The target is an SRPBCC family protein.

Target sequence: MVWARTKLLIWDYVFEPVKEINISYTGPAPDKFYKKINELVRVVFNVPDAYVQEKEYSWEKTKDGERFSVGWEVNKILDTFSYITVEIDFSGFSVNNEGKVNMRIRPRLITEYPQDTVWQQNIIYEMTRRFWHNMFYHKKRMEYLNFAKELVTSFESSIKHFGEVLREGAQA

Starting nanobody, numbered sequentially rather than by an antibody scheme: QVQLQESGGGLVQAGGSLRLSCAVSGITFSSADMYWYRQAPGKQRELVAIITSSGRTFYADSAKGRFTISRDNTKNTVYLQMDNLKPEDTAVYYCNAYTKKASYWGQGTQVTVSS

Predicted structure:
Amino acid sequence: MVWARTKLLIWDYVFEPVKEINISYTGPAPDKFYKKINELVRVVFNVPDAYVQEKEYSWEKTKDGERFSVGWEVNKILDTFSYITVEIDFSGFSVNNEGKVNMRIRPRLITEYPQDTVWQQNIIYEMTRRFWHNMFYHKKRMEYLNFAKELVTSFESSIKHFGEVLREGAQA
Amino acid sequence: QVQLQESGGGLVQAGGSLRLSCAVSGITFSSADMYWYRQAPGKQRELVAIITSSGRTFYADSAKGRFTISRDNTKNTVYLQMDNLKPEDTAVYYCNAYTKKASYWGQGTQVTVSS
């Protein structure tokens, strides 16, 4: 007998009902955000490189400047059942070391329950899992949501801080 | 006028410890996010640690497990406890205050770790 491996997923946006955070920057050296985002993802979320995946990289240079678009997916394991997933979209342009970037951050808390055995797939297991989730694990998920809010807010603030550092460097 | 004054740097042998301090005036310290940066000769300034206004801390990979950032809002001071120092930690250490409107830098304090 061969059973397909399945997972039950419960997820919430970290800032429900808001699905994403948007950051805009206009100023010098907008290209430097690429390296900074890579650094801050590791500093703030404190995850190994294997849990940071760069996606959809596009960097085009033209005679007048450059345009770029990069995505990241960051996964932070919290316990056996739960992890934070953060999707980051970064795009912008630079002309003569001056330009604009936009950044979208879409954080979610995901809880996965295993369904690897016949017992785990039956109605009694499902009802017991739903009861346990509602009665006992809900408090833990709320703690994780607050933790995720702190991490993402700190990440947002650190990105904005870097924007101010770039503006100061341009004056030097 | 905003002032940040670092202190506590110096010469120490490898494996030793130092505690840096940064006294802040001219801003509402309790609402500021505080950063420690360092710059070794010939290298770019790099982030070492962050402590937010709510007290949440973050560390660069080079600092994790050895450095501890803390703050005392009654003294308007942020600290960086550096343990198990290595020669590669030799740099000028800068504190930075971010008020959500602007950032402010201190003058830096030299840390030198001899082997």
């Amino acid at each position: 007998m061969v059973w397909a491996r399945t997972k039950l997923l419960i997820w919430d946006y970290v800032f429900e009902p808001v699905k994403e955070i948007n950051i805009s920057y206009t100023g010098p050296a907008p290209d430097k955000f690429y390296k900074k985002i890579n650094e801050l993802v590791r500093v703030v979320f404190n995850v190994p490189d294997a849990y940071v995946q760069e996606k959809e990289y596009s960097w085009e240079k033209t005679k007048d400047g450059e345009r770029f678009s990069v995505g990241w997916e960051v996964n932070k394991i919290l316990d056996t059942f739960s992890y934070i997933t953060v999707e980051i979209d970064f795009s912008g342009f630079s002309v003569n070391n001056e330009g604009k970037v936009n950044m979208r951050i879409r954080p979610r808390l995901i809880t996965e329950y295993p369904q690897d055995t016949v017992w785990q797939q039956n109605i009694i297991y499902e009802m017991t899992r739903r009861f346990w989730h509602n009665m006992f694990y809900h408090k833990k998920r709320m703690e994780y949501l607050n933790f995720a809010k702190e991490l993402v807010t700190s990440f947002e603030s650190s990105i904005k801080h870097f924007g101010e550092v770039l503006r100061e460097g341009a004056q030097a | 006028q905003v002032q940040l004054q670092e202190s506590g740097g110096g010469l120490v042998q490898a494996g030793g410890s130092l505690r840096l301090s940064c006294a802040v005036s001219g801003i509402t310290f309790s609402s500021a996010d505080m950063y420690w940066y360092r710059q070794a000769p010939g290298k770019q300034r790099e982030l070492v640690a962050i402590i937010t206004s709510s007290g949440r801390t973050f560390y660069a990979d080079s600092a994790k497990g050895r450095f501890t950032i803390s703050r005392d809002n009654t003294k308007n001071t942020v600290y960086l406890q550096m343990d198990n120092l290595k020669p590669e930690d030799t740099a000028v250490y800068y504190c930075n205050a971010y008020t959500k409107k602007a950032s402010y830098w201190g003058q830096g304090t030299q840390v030198t770790v001899s082997s």

All structures and binding outcomes here are computational predictions, and none has been measured.

## Variant 1: Y59->W/Y98->Q

When introduced into the starting nanobody, Y59->W/Y98->Q is predicted to impair binding severely. Binder Y98, in CDR3, lies against target K160 and H161, while Y59, in CDR2, only grazes target V43. The variant cannot be placed on the target with confidence, so its new contacts are unknown. Losing the broad ring at position 98 is a plausible cause, but the bulkier tryptophan at 59 could also contribute. The starting design remains the baseline, the best design so far.

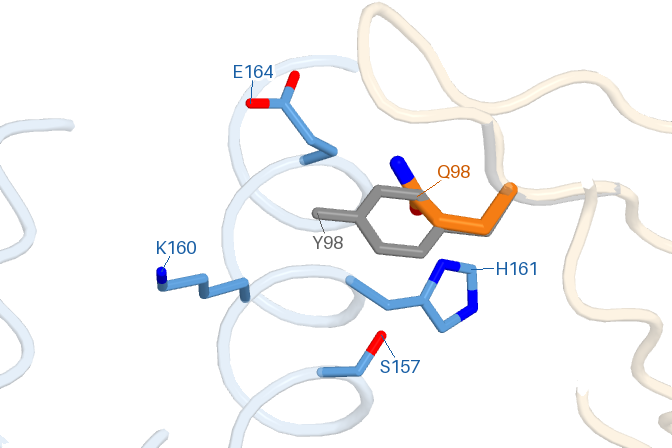
Y98->Q laid onto the baseline pose near target S157, K160, H161 and E164, with the old side chain gray, the new one orange and target residues blue. These views use one predicted model apiece and draw its polar contacts as dashes; some don't hold up in repeat predictions, and the text doesn't count them.

## Variant 2: F58->I

With F58->I, predicted binding deteriorates sharply versus the baseline. In the binder's CDR2, F58 rests on a largely hydrophobic patch made of target V43, V44, L151 and S154. With isoleucine there, no reliable complex emerges. Isoleucine is also hydrophobic, but shorter and branched, which suggests that the patch needs the reach and flat shape of the phenyl ring. F58 stays.

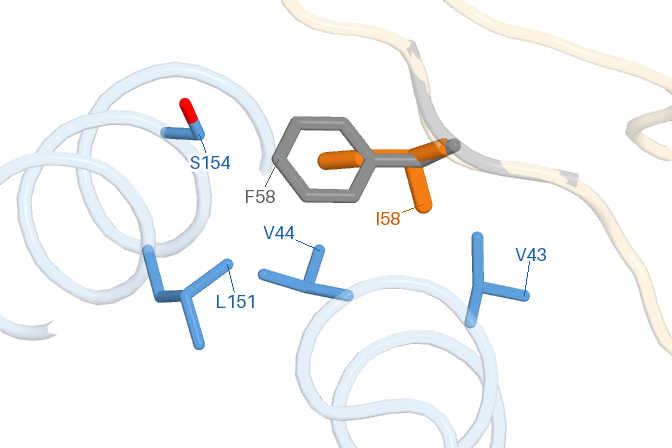
F58->I overlaid on the baseline pose, with target V43, V44, L151 and S154.

## Variant 3: Y35->S/Y59->I

Under Y35->S/Y59->I, modelled binding suffers badly. Binder Y35, in CDR1, does two jobs: it hydrogen-bonds to target S158 and leans against target H161. Serine keeps a hydroxyl but is probably too short for either job. That remains an inference, since the variant's placement is uncertain and position 59, beside target V43, changes too. Neither mutation is kept.

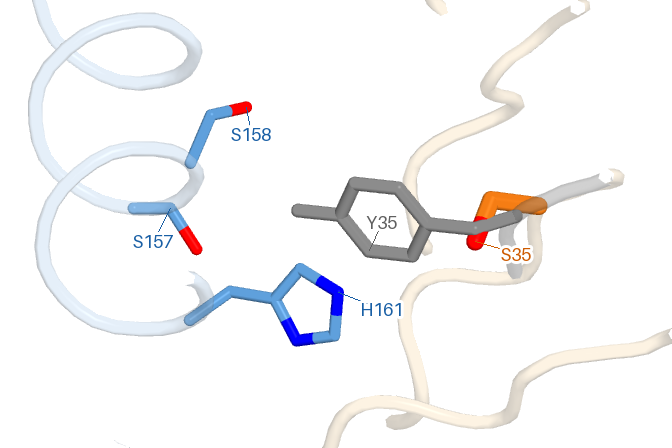
Y35->S laid onto the baseline pose beside target S157, S158 and H161.

## Variant 4: F58->I/Y59->H

For F58->I/Y59->H, the prediction is greatly weakened binding relative to the baseline. The binder again loses the ring that covers target V43, V44, L151 and S154, and again has no dependable pose. F58->I is already damaging alone, so all we learn about histidine at 59 is that it fails to compensate. The baseline stands.

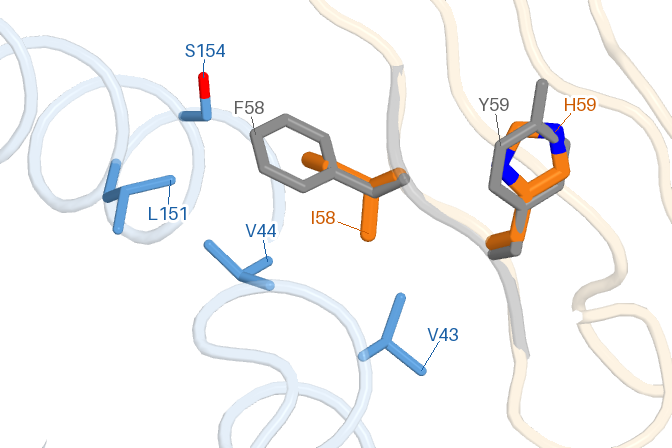
F58->I/Y59->H superimposed on the baseline pose, with target V43, V44, L151 and S154.

## Variant 5: K101->M

The K101->M variant is one to drop, as it is predicted to bind far worse. K101, in the binder's CDR3, makes only a glancing contact with target E164. Methionine has a similar length but is uncharged and hydrophobic, and with it the binder's position on the target becomes uncertain. The slight original contact does not explain so large a loss.

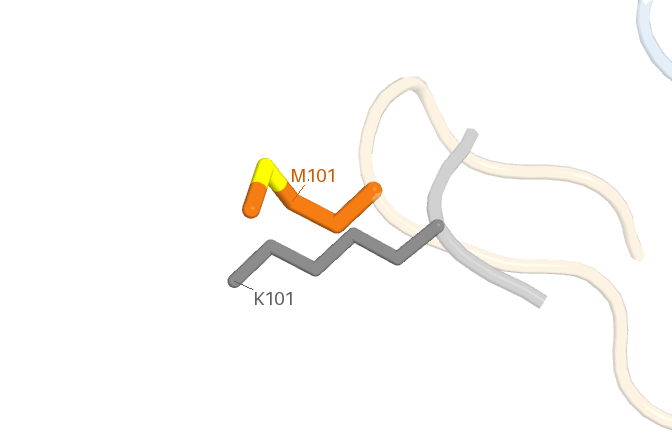
K101->M on the binder, with no target residue close enough to be drawn.

## Variant 6: S54->N/R56->Y

Binding after S54->N/R56->Y is computed to be much worse than that of the baseline. Both positions are in CDR2. Binder S54 has no consistent partner, whereas R56 lies against target F147 and forms a salt bridge with target E150. The variant yields no trustworthy complex. Tyrosine cannot supply a positive charge, so the lost salt bridge is a likely cause, although the two mutations are not separated. Both are discarded.

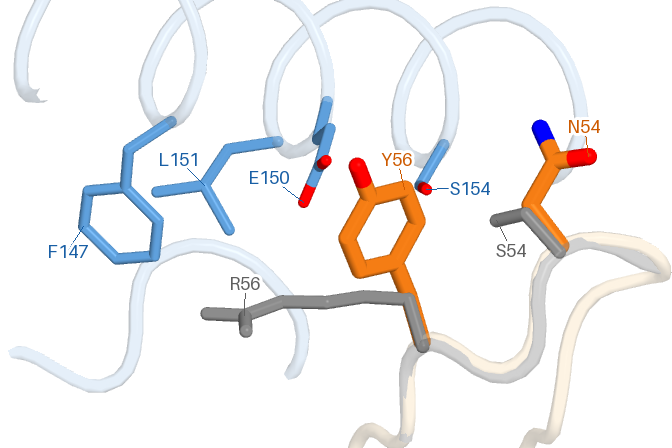
S54->N/R56->Y laid onto the baseline pose near target F147, E150, L151 and S154.

## Variant 7: Y35->L/N96->L

Introducing Y35->L/N96->L is expected to impair binding greatly. Binder Y35 and N96, the latter in CDR3, both meet target H161, though N96 does so only lightly. Two leucines make this area more hydrophobic and remove the hydroxyl that bonds to target S158, which may suit these polar target residues poorly. There is no convincing pose against which to check that idea, and the baseline is unchanged.

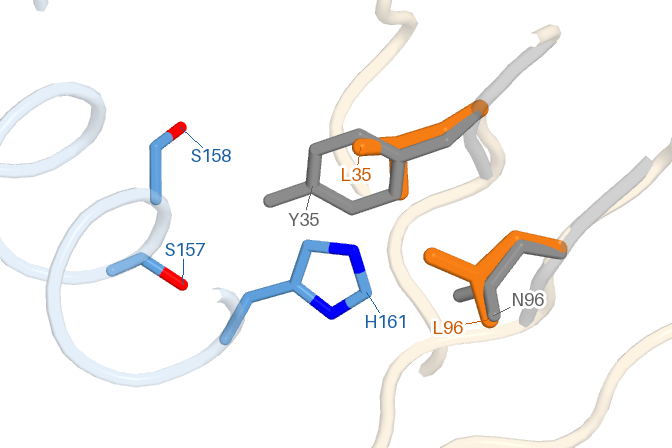
Y35->L/N96->L overlaid on the baseline pose, with target S157, S158 and H161.

## Variant 8: I50->A

With I50->A, modelled binding deteriorates steeply versus the baseline. Binder I50, in CDR2, merely brushes target S158, yet the alanine variant has no well-defined place on the target. Direct contacts do not account for this. One possibility is that the bulk of isoleucine supports nearby binder side chains such as Y35 and F58. I50 is retained.

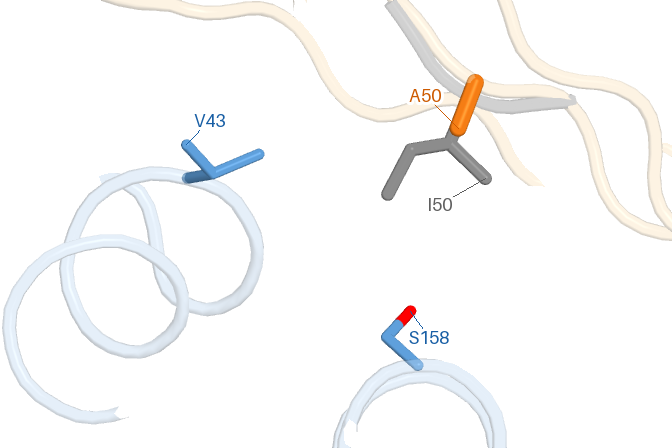
I50->A superimposed on the baseline pose near target V43 and S158.

## Variant 9: K101->G

As for K101->G, predicted binding is essentially unaffected. Glycine keeps the same marginal contact with target E164 that lysine makes. The binder can evidently spare this side chain and its charge, so the loss with K101->M probably reflects something methionine adds. With no gain, the baseline keeps K101.

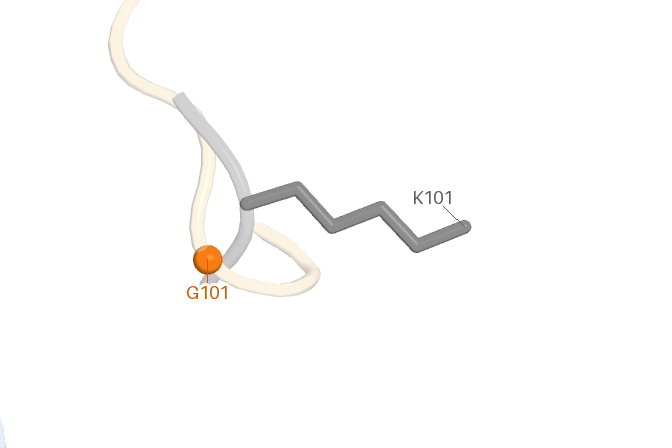
K101->G on the binder, with no target residue near enough to show.

## Variant 10: F58->Y/Y59->H

For F58->Y/Y59->H, the computed result is much weaker binding than the baseline's. Tyrosine preserves the ring at binder position 58 but adds a hydroxyl, which may be costly to bury against target V43, V44 and L151. The new arrangement is unresolved, however, and histidine at 59 could share the blame. The pair is set aside.

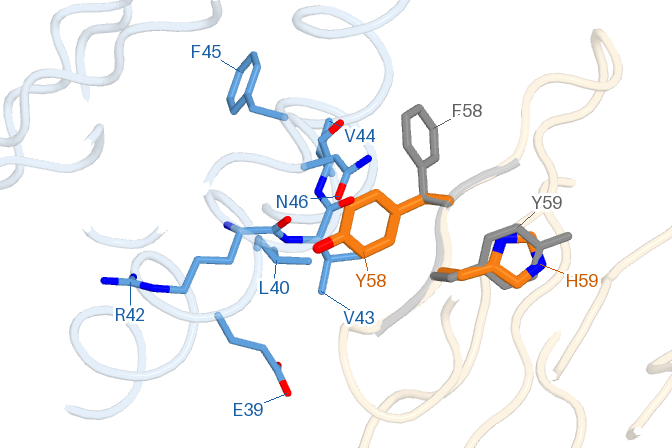
F58->Y/Y59->H laid onto the baseline pose, with target E39, L40 and R42 through N46.

## Variant 11: Y35->W/F58->Y

The Y35->W/F58->Y variant is dropped, with far poorer predicted binding. Both binder positions stay aromatic, yet no credible complex results. Tryptophan is larger than Y35 and lacks its hydroxyl for target S158, while tyrosine at 58 again brings a polar group to the target's hydrophobic patch. Either could be responsible, so aromatic character alone seems insufficient for at least one of these sites.

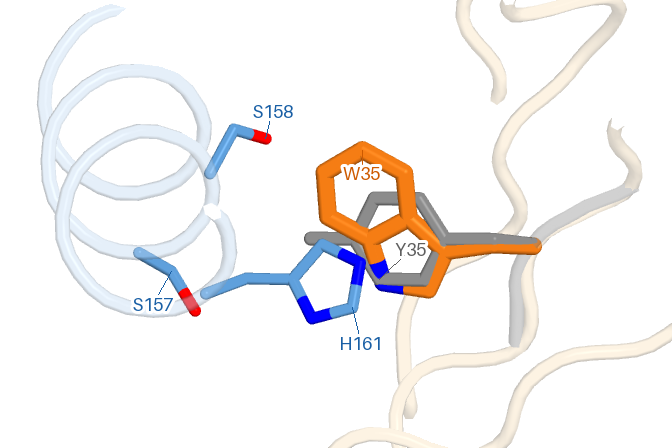
Y35->W overlaid on the baseline pose beside target S157, S158 and H161.

## Variant 12: S103->N

Binding after S103->N is predicted to be better than that of the baseline. In the binder's CDR3, S103 hydrogen-bonds to target E168. Asparagine instead bonds to target H161, through both its backbone and its side chain. An amide can donate and accept hydrogen bonds through separate atoms, which probably lets it engage H161 more fully. Binder Y35 and framework Y37 already converge on that histidine, and framework W105 offers target E168 another partner. This variant becomes the baseline.

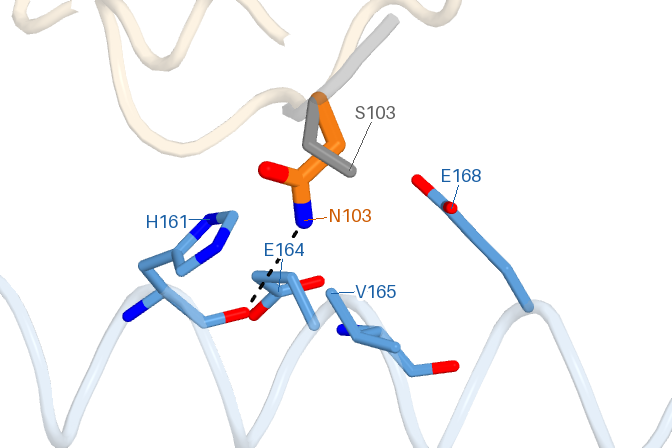
S103->N with target H161, E164, V165 and E168.

## Variant 13: Y59->F/Y98->D

Added to the new baseline, Y59->F/Y98->D is predicted to impair binding severely. Binder position 59, at the edge of target V43, loses only a hydroxyl. Position 98 trades the ring lying on target K160 and H161 for a short, charged side chain. Aspartate might in principle pair with target K160, but the acidic E164 is also nearby, and no reliable pose appears. The change at 98 is the likelier cause, though it is not isolated. Neither mutation goes forward.

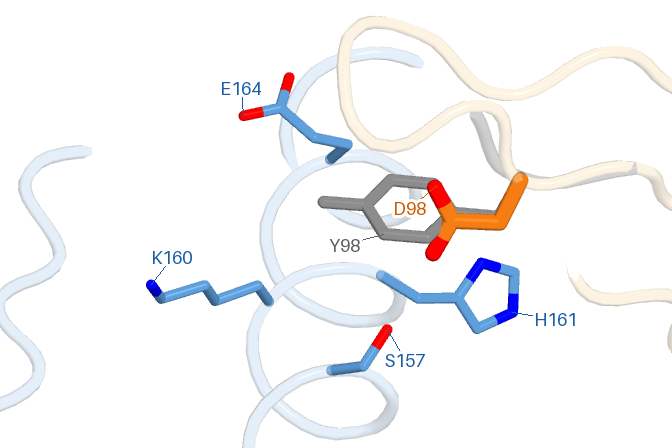
Y98->D laid onto the baseline pose near target S157, K160, H161 and E164.

## Variant 14: Y98->T

With Y98->T, computed binding falls far below the baseline. This time binder position 98 changes alone, and that is enough to leave the complex poorly defined. Threonine is probably too small to span target K160 and H161. Together with the glutamine and aspartate variants, this points to a need for a broad packing surface. The mutation is rejected.

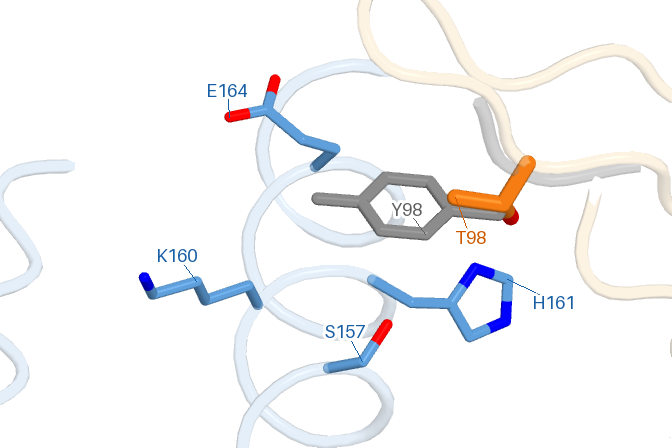
Y98->T superimposed on the baseline pose, with target S157, K160, H161 and E164.

## Variant 15: N96->Y

Under N96->Y, predicted binding suffers heavily. Binder N96 only just reaches target H161, which is already surrounded by binder Y35, Y37, Y98 and N103. A large ring may overcrowd that cluster, although the variant's pose is too uncertain to confirm a clash. N96 stays.

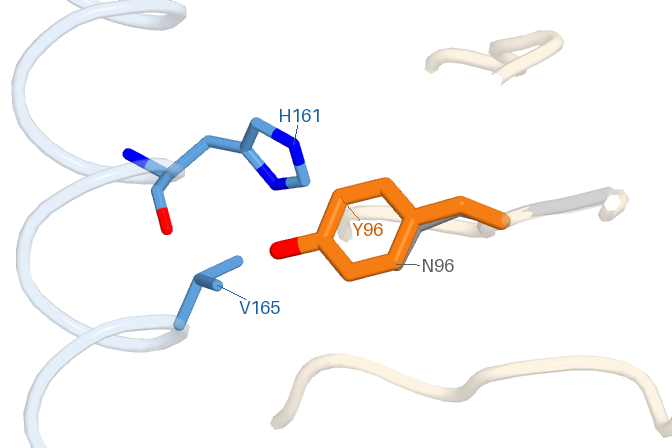
N96->Y overlaid on the baseline pose beside target H161 and V165.

## Variant 16: S54->K/Y98->F

For S54->K/Y98->F, the prediction is improved binding relative to the baseline. Binder F98 preserves the packing against target K160 and H161 and also reaches target E164, so the tyrosine hydroxyl appears dispensable. Binder K54, like the serine before it, has no persistent target contact. Better packing at 98 is a reasonable explanation, but an indirect effect of the lysine cannot be excluded. Both mutations join N103 in the baseline.

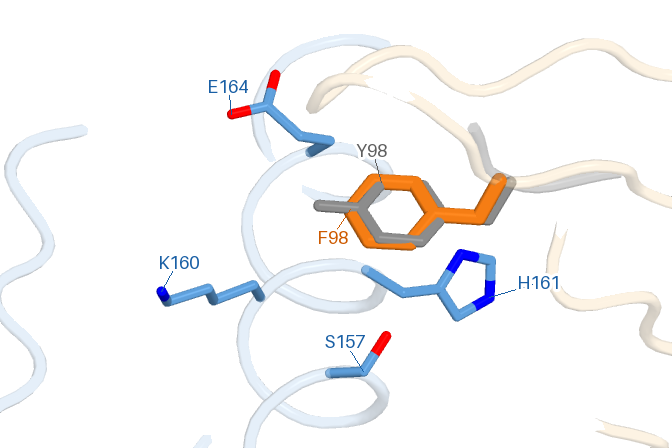
Y98->F with target S157, K160, H161 and E164.

## Variant 17: T99->I

The T99->I variant is a keeper, predicted to bind better than the baseline. Neither threonine nor isoleucine at this CDR3 position touches the target consistently, so contacts do not explain the gain. Isoleucine might help settle the loop that presents binder F98 and N103, but that is conjecture.

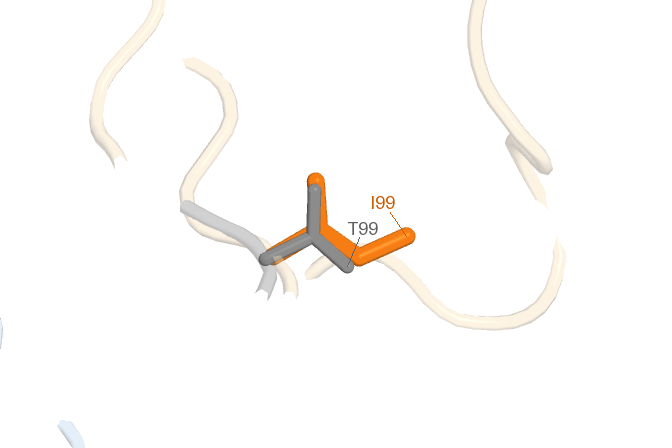
T99->I on the binder, with no target residue close enough to be drawn.

## The final design and what the target favors

The best design carries S54->K/Y98->F/T99->I/S103->N. Its interface is modelled with confidence, and its predicted binding is far better than that of the starting nanobody.

Final sequence: QVQLQESGGGLVQAGGSLRLSCAVSGITFSSADMYWYRQAPGKQRELVAIITSKGRTFYADSAKGRFTISRDNTKNTVYLQMDNLKPEDTAVYYCNAFIKKANYWGQGTQVTVSS

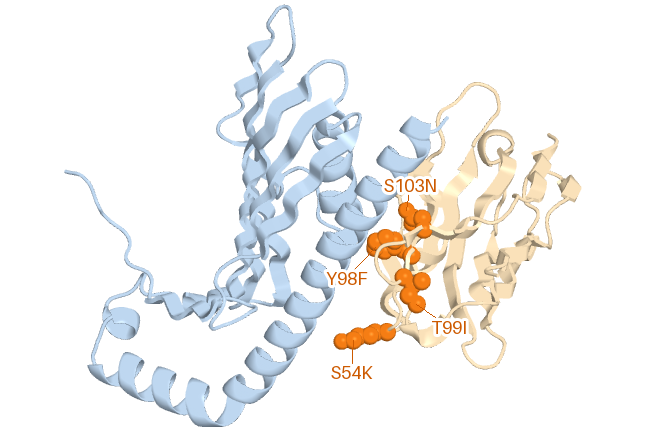
The whole final complex, with the target pale blue, the binder pale orange and the side chains that differ from the start as orange spheres.

The predictions favor a binder that lays aromatic rings on two parts of this helical surface. Phenylalanine at 58 covers target V43, V44, L151 and S154, with framework L47 also against V43. Phenylalanine or tyrosine at 98 covers target K160 and H161; the extra contact with target E164 does not persist in the final model.

Around target H161, the predictions favor hydrogen-bonding partners, most clearly asparagine at binder position 103, alongside Y37 and the Y35 that bonds to target S158. Binder R56 supplies a positive charge for target E150. The case for Y35 and R56 rests on contacts and paired mutations only. Binder D33, K64 and W105 hydrogen-bond to target S157, N46 and E168 respectively, but like Y37 and L47 they are untested. Away from direct contact, isoleucine is favored at 99, and lysine at 54 is at least tolerated alongside F98.

The predictions argue against removing the ring at binder position 58 or 98, shrinking I50 to alanine, and placing tyrosine at 96 or methionine at 101. Every variant that alters Y59 also fares poorly, though always with a second mutation that could explain the loss. On this target, a residue that makes little contact is not necessarily free to change.